# Nanobody variants against UPF0102 protein RHOS4_03930

Target, UPF0102 protein RHOS4_03930 from Rhodobacterales: MSGEVSYYAGQTAEEAVARIYDRSGRPVAARRWRGVSGEIDLIAREGAEVIFIEVKKSTSHAAAAARLSRRQMDRIYGAASEFLAGEPRGQLTASRFDVALVDALGRVEIIENAFAA

Starting nanobody, numbered sequentially along the chain: EVQLVESGGGLVQPGGSLTLSCAASGFISSNQPMAWYRQAPGKKRELVAGIFHGDKTEYMDSVKGRFTISRDNAKNSVYLQMNSLRAEDTAVYYCATPARGYLGVSPDGDKRVLWGQGTLVTVSS

Predicted structure:
């Protein structure tokens, strides 16, 4: 189920999303992590699972707003693979891709297992 | 919906070779992980080989040097070349890719992985 959280004064969208993950037992491991293939906005962990998070500003929380272009998805897959290489289980690490939608009112909706194709 | 169809299994003598094929019926990103798992009778399903971004590969220890995973992105297909087959390689082999919204493969997460129907490999002495 997606959660909604209002902005706090002085926060970025990424900071607001990171706080949601931190407070829900999914500590943020990296922010704006840069690989050769691309950049990942946030990376969180839930146990041994790694969660790759794209933060998107949107006028709505509709599922269509969470869609990524094929080119963006390819960059994210590449960057995620580079990050996983440093994990204890490497490329065998359980992982998923989430999208966090942040609207103009500062509300956040998390779409787990965002569309991959 | 993506569907995975395996082929190429069969009966082979120890020391023999087989090539397994897995065709995907829907769109698969060229960077999306693809993997082969296997399950012998009475055993847990285990990862045999995976192919990842940049065609980086990983293998379980017991098959290293004998098995080779590869893919042809134009054909949406993944292959497993199995050489020097042994009786302990007897299993149903499954092609796998992360389910919608997941990026990696994991031996622990069935619902996170889309599976084919499997193809039987029997290595008889």
């Amino acid at each position: 189920m997606s959660g909604e959280v209002s902005y706090y004064a002085g926060q970025t969208a990424e900071e607001a999303v990171a706080r949601i993950y931190d407070r829900s037992g999914r500590p943020v491991a990296a922010r704006r992590w840069r690989g050769v293939s691309g950049e990942i906005d946030l990376i969180a962990r839930e146990g041994a699972e790694v969660i790759f998070i794209e933060v998107k500003k949107s006028t709505s929380h509709a599922a269509a707003a969470a869609r990524l272009s094929r080119r963006q998805m390819d960059r994210i897959y590449g960057a995620a693979s580079e990050f996983l290489a440093g994990e204890p289980r490497g490329q065998l690490t359980a992982s998923r891709f989430d999208v966090a939608l942040v609207d103009a009112l500062g509300r956040v909706e998390i779409i787990e297992n965002a569309f991959a194709a | 919906e993506v569907q995975l169809v395996e082929s190429g299994g069969g009966l082979v003598q120890p020391g023999g070779s087989l090539t397994l094929s897995c065709a995907a019926s829907g769109f698969i990103s060229s960077n999306q992980p693809m993997a082969w798992y296997r399950q012998a009778p009475g055993k847990k399903r285990e990862l045999v080989a995976g192919i990842f971004h940049g065609d980086k590969t990983e293998y379980m220890d017991s098959v290293k040097g004998r098995f080779t995973i590869s893919r042809d992105n134009a054909k949406n297909s993944v292959y497993l070349q199995m050489n020097s087959l042994r009786a302990e390689d007897t299993a149903v082999y499954y092609c796998a890719t992360p389910a919608r919204g997941y990026l990696g493969v994991s031996p622990d997460g069935d619902k996170r992985v889309l599976w084919g129907q499997g193809t039987l490999v029997t290595v008889s002495s």

All structures and binding effects described here were predicted by a model, and none was measured.

## CDR3 and the flanking CDR1 and CDR2 contacts

The first design carried S30D, R100F and V105L. Binder R100 had rested against target F115, while S30 grazed target D74 and V105 grazed target Q91 and L92. The predicted consequence was weaker binding than the starting parent sequence. No reliable pose emerged, so the contacts offered no explanation.

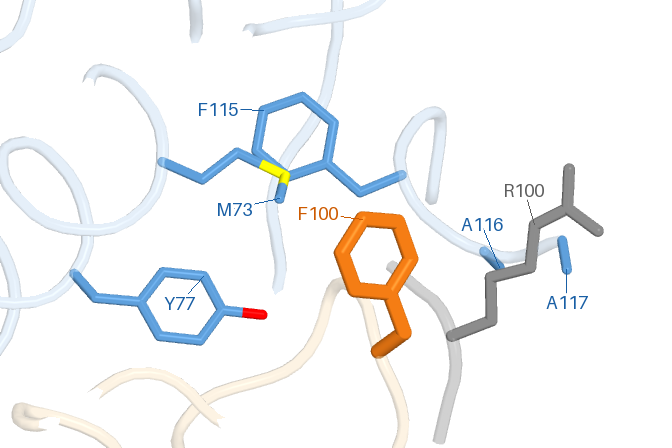
R100F is shown near target F115, A116 and A117, with the old side chain gray, the new one orange and target residues blue. Dashes in these pictures mark polar contacts in a single prediction; the text counts only contacts that most of the models share.

G104Y, S106A and P107Y altered a stretch where the G104 backbone hydrogen-bonded to target S95, S106 lay against target A94, and P107 brushed target R89 and L92. Evaluated for binding, the design drew an unfavorable prediction. Its placement was uncertain, though a tyrosine at 104 may have been too large to fit beside the target strand.

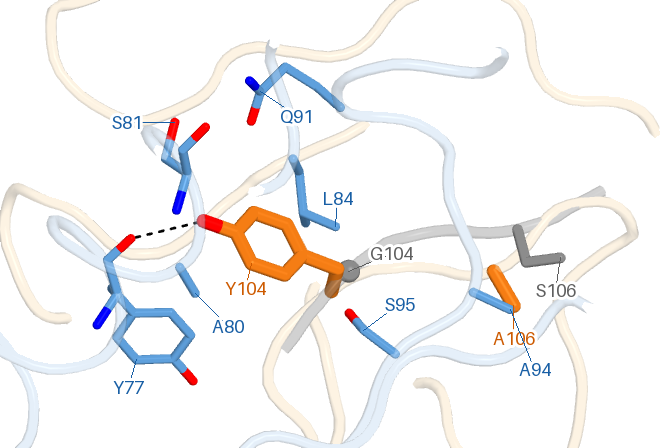
G104Y and S106A are shown with target L84, Q91, A94 and S95.

Next came S29D, S30R and F52H. Binder S29 had hydrogen-bonded to target D74 and touched Y77, S30 had skimmed the same aspartate, and binder F52 had met target Q91. This variant's predicted affinity probably sank below that of the parent sequence. The complex was unresolved, but an aspartate at 29 could have repelled target D74.

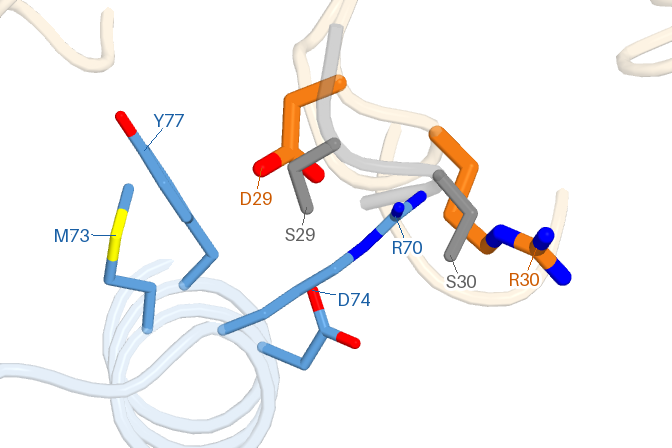
S29D and S30R are shown with target R70, M73, D74 and Y77.

Y102E, G104E and R112H replaced a tyrosine lying against target R96 and N113, the glycine bonded to target S95, and an arginine paired with target E49. Computed affinity decreased relative to the parent sequence, which remained the starting nanobody. With no dependable pose, crowding at 104 and loss of the salt bridge were only possible causes.

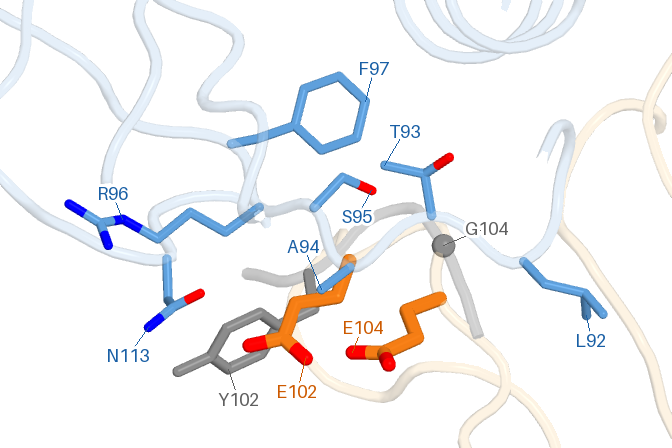
Y102E and G104E are shown with target S95, R96 and N113.

## The hydrophobic patch and adjoining strand

H53F, L103I and R112Y were tried together. Binder H53 had hydrogen-bonded to target S37 and touched G78 and S81, L103 had sat among target F52, Y77, A80 and F97, and R112 had formed the salt bridge to target E49. As a consequence of these mutations, modelled binding improved greatly, and the design became the parent sequence.

F53 lay against target S37, G78 and E82. I103 kept the leucine's partners, reached target F115 and made a backbone hydrogen bond with target S95. Y112 hydrogen-bonded to target E49 while covering A94. More nonpolar packing with a retained polar anchor probably helped, although no single mutation could be credited.

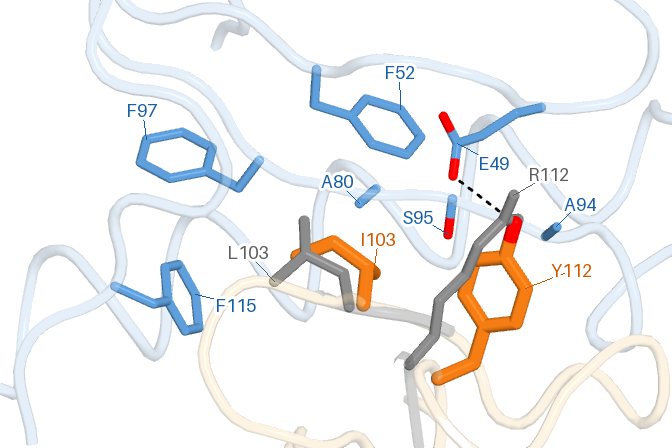
L103I and R112Y are shown with target E49, F52, A94, S95, F97 and F115.

F27Y and I103N changed the binder's contact with target R70 and its isoleucine in the hydrophobic patch. The computed call on binding was strongly unfavorable. No trustworthy pose was obtained, but burying a polar amide among aromatic rings would likely have been costly.

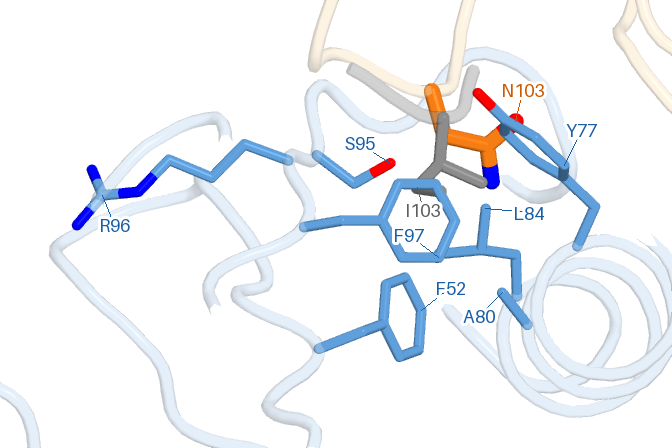
I103N is shown with target F52, Y77, A80 and F97.

P33M, G101L and Y102T followed. Binder P33 had touched target Y77, the G101 backbone had bonded to target F97 and N113, and Y102 had contacted target R96 and hydrogen-bonded to N113. The variant's expected affinity fell far below that of the parent sequence. Its geometry was uncertain, though replacing glycine may have disturbed the backbone pairing with the strand.

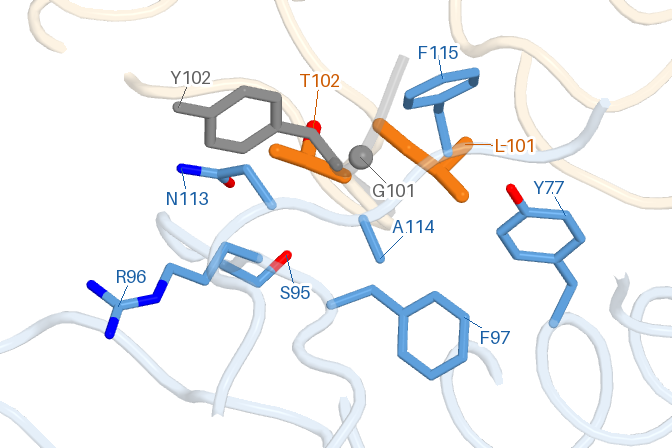
G101L and Y102T are shown with target R96, F97 and N113.

S29N, G104V and D108G affected three polar links: hydrogen bonds to target D74 and S95, and a salt bridge to target R89, respectively. Predicted affinity decreased sharply against the parent sequence. The binder could not be placed with confidence. Like tyrosine and glutamate, valine may have needed more room than position 104 offered.

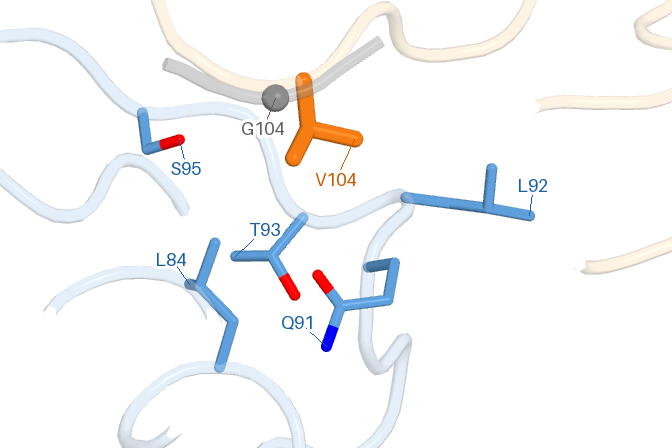
G104V is shown with target L84, Q91, T93 and S95.

## The target's C-terminal tail and the loop around L92

Q32L and R100F replaced a glutamine resting on target Y77 and an arginine hydrogen-bonded to the backbone of target F115. The modelled consequence was much poorer binding. L32 still met target Y77, and F100 lay against target F115 and A116, but P33 lost target Y77 and I103 lost target F115. The new packing apparently did not repay the missing hydrogen bond and the disturbed neighbors.

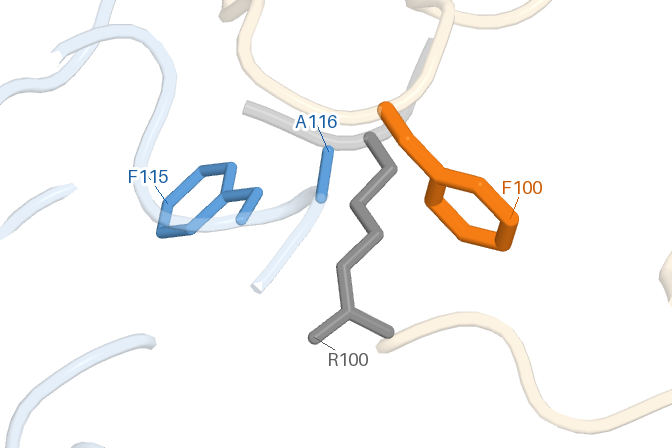
R100F is shown with target F115 and A116.

D55G, K56I and D108L changed two binder residues with no lasting target contact and the aspartate paired with target R89. Evaluation gave a strongly unfavorable binding prediction. Positions 55 and 56 stayed out of contact, L108 only grazed target A94, and Y112 lost its bond to target E49. The lost polar links may have contributed, as may an altered CDR2 shape.

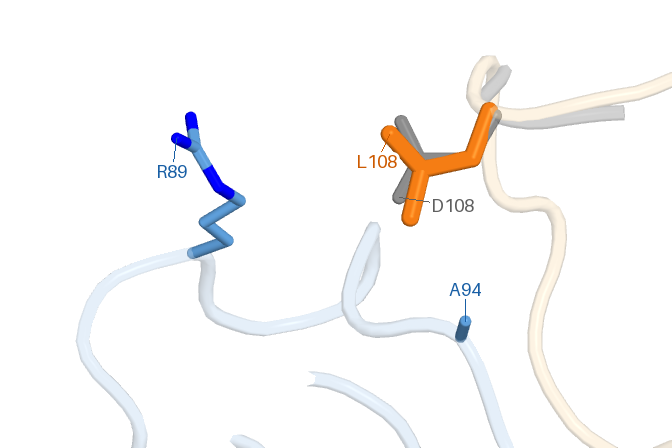
D108L is shown with target R89 and A94.

E58N and S106L replaced a glutamate that brushed target Q91 and a serine that lay against target L92 and A94, bonding to the L92 backbone. This variant's computed affinity dropped far below that of the parent sequence. No reliable structure resulted, although leucine may have been too bulky for the serine's place.

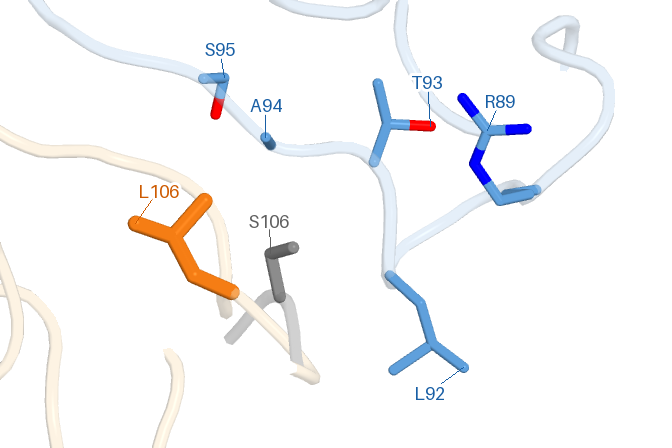
S106L is shown with target L92, T93 and A94.

S106T, Y112P and V113L altered that same serine, the tyrosine spanning target E49 and A94, and a valine without steady target contact. Relative to the parent sequence, expected affinity decreased. T106 kept only target A94, which binder K111 also reached, and P112 made no stable contact. Binder contacts with target S37, F115 and R89 also disappeared. Removing the tyrosine anchor was a plausible cause.

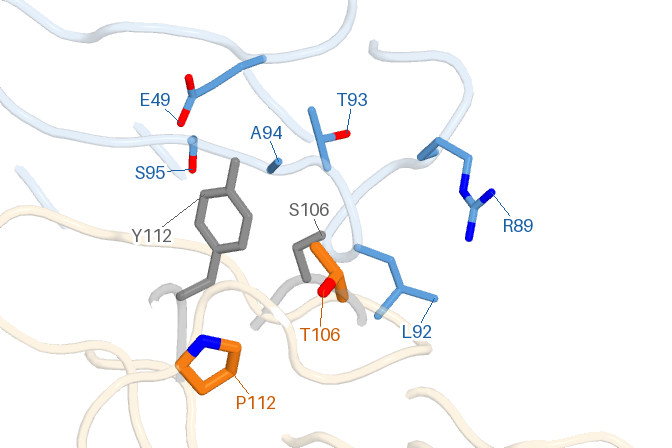
S106T and Y112P are shown with target E49, L92 and A94.

## The strand edge at S95 and the helix face

R100P and G104S changed the arginine bonded to the backbone of target F115 and the glycine bonded to target S95. The predicted consequence was much stronger binding, and this design became the parent sequence. P100 scarcely reached target F115, whereas S104 hydrogen-bonded to the target T93 and S95 backbones and the S95 side chain. Serine seemed small enough to fit while adding a useful hydroxyl, and proline may have stiffened CDR3. Their effects were not separated.

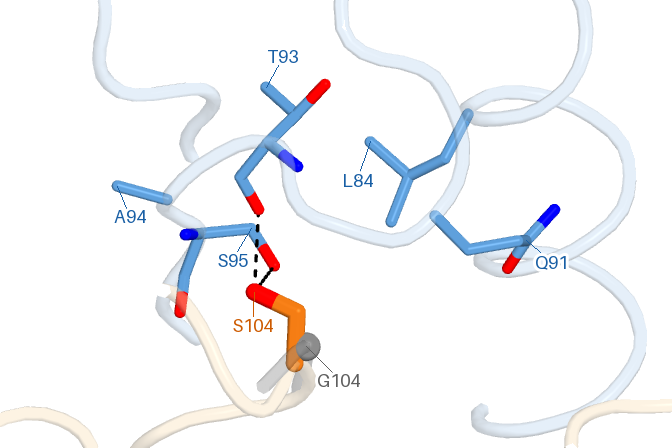
G104S is shown with target T93, A94 and S95.

Q32K, K56S and S106T came next. Binder Q32 had touched target Y77, K56 had no steady partner, and S106 had bonded to target L92 and touched A94. The computed call on binding was neutral, and the parent sequence was kept. K32 still met target Y77, S56 stayed free and T106 retained target A94. The bond to target L92, the salt bridge to target R89 and P33's contact with target Y77 vanished, suggesting that they were dispensable or compensated here.

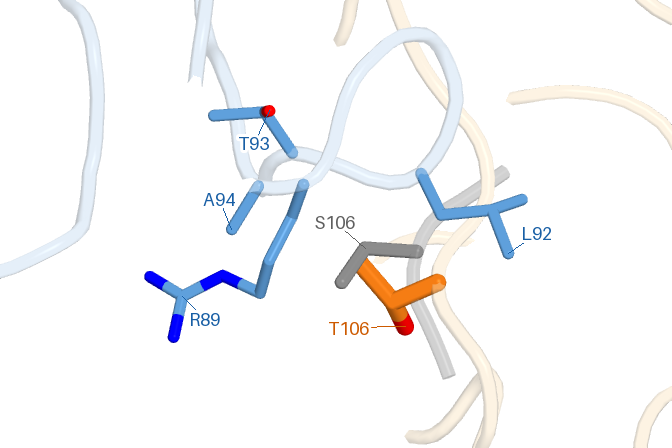
S106T is shown with target R89, L92 and A94.

F53H and Y112R restored two starting residues, where F53 had covered target G78, S81 and E82 and Y112 had engaged target E49 and A94. The variant's modelled affinity probably fell below that of the parent sequence. H53 touched only target G78 and S81, and R112 paired with target E49. Binder G101 lost its bond to target N113, and S106 lost target L92 and A94. The original pair apparently packed less well than phenylalanine and tyrosine.

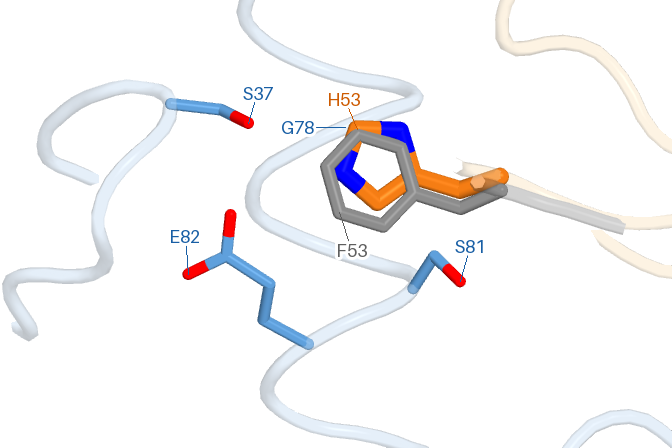
F53H is shown with target S37, G78, S81 and E82.

Y102H, I103L and S106T changed the tyrosine against target R96 and N113, the isoleucine in the hydrophobic patch, and the serine bonded to target L92. Predicted affinity increased over the parent sequence, and all three mutations were carried forward. H102 hydrogen-bonded to the target S95 backbone, L103 additionally reached target I76, and S104 gained a backbone bond to target S95. T106 kept target A94, while the salt bridge to target R89 was lost. Fuller packing and closer engagement of the strand probably outweighed the losses.

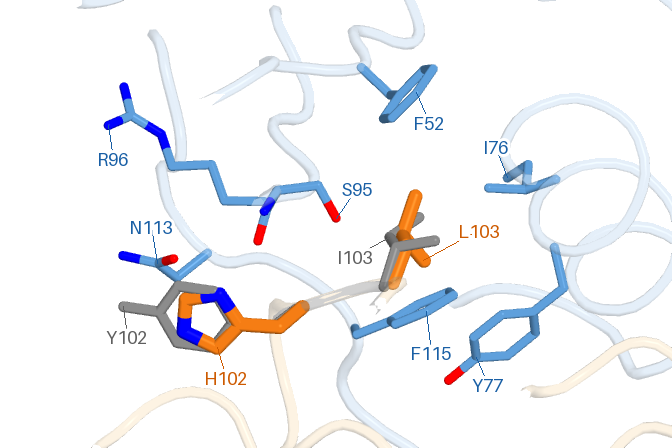
I103L and Y102H are shown with target F52, I76, Y77, S95 and R96.

S29Y, F53H and T106W replaced the serine contacting target D74 and Y77, the phenylalanine on the target helix, and the threonine against target A94. In consequence, computed binding worsened greatly. Y29 spread over target R70, M73, D74 and Y77 and bonded to the A117 backbone, H53 bonded to target S37, and W106 met target L92. Binder S30 and N31 gained bonds to target D74. However, F27 lost target M73, and L103 lost target I76 and its bond to S95. The large rings may have gained peripheral contacts by unseating the center.

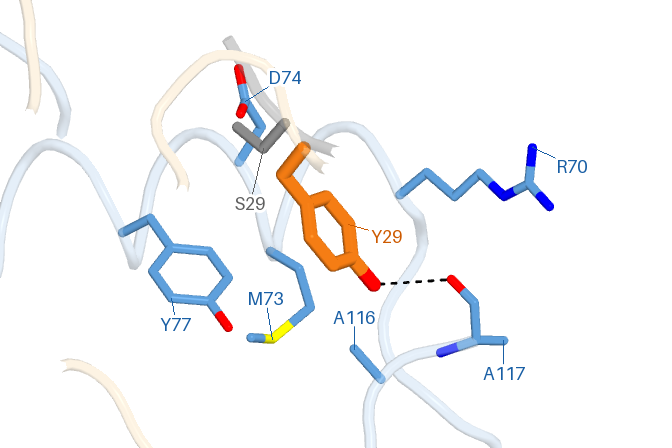
S29Y is shown with target R70, M73, D74, Y77 and A117.

## The whole interface

The best design combined H53F, R100P, Y102H, G104S, S106T and R112Y, with leucine back at 103. It had a confidently modelled interface and was predicted to bind far better than the start.

Its sequence was: EVQLVESGGGLVQPGGSLTLSCAASGFISSNQPMAWYRQAPGKKRELVAGIFFGDKTEYMDSVKGRFTISRDNAKNSVYLQMNSLRAEDTAVYYCATPAPGHLSVTPDGDKYVLWGQGTLVTVSS

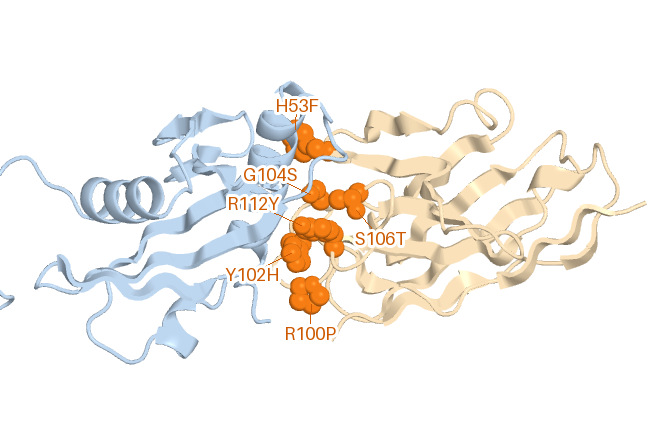
The whole complex is shown with the target pale blue, the binder pale orange and side chains that differ from the start as orange spheres.

The predictions favored a CDR3 that paired with the target strand at S95 to F97 and placed an aliphatic residue, leucine or isoleucine at 103, among target F52, Y77, A80 and F97. Around it they favored proline at 100, glycine at 101, a hydrogen-bonding ring at 102, serine at 104, and serine or threonine at 106. On the flanks, the preferred binder had F53 on the target helix, Y112 spanning target E49 and A94, and a small, neutral S29 beside target D74.

Designs fared worse in the predictions with a polar residue at 103, anything larger than serine at 104, bulk at 29, 101 or 106, phenylalanine at 100 or proline at 112. Replacing binder D108 also accompanied losses, although its salt bridge was not required. Because every design combined mutations, these preferences remained inferences about individual positions.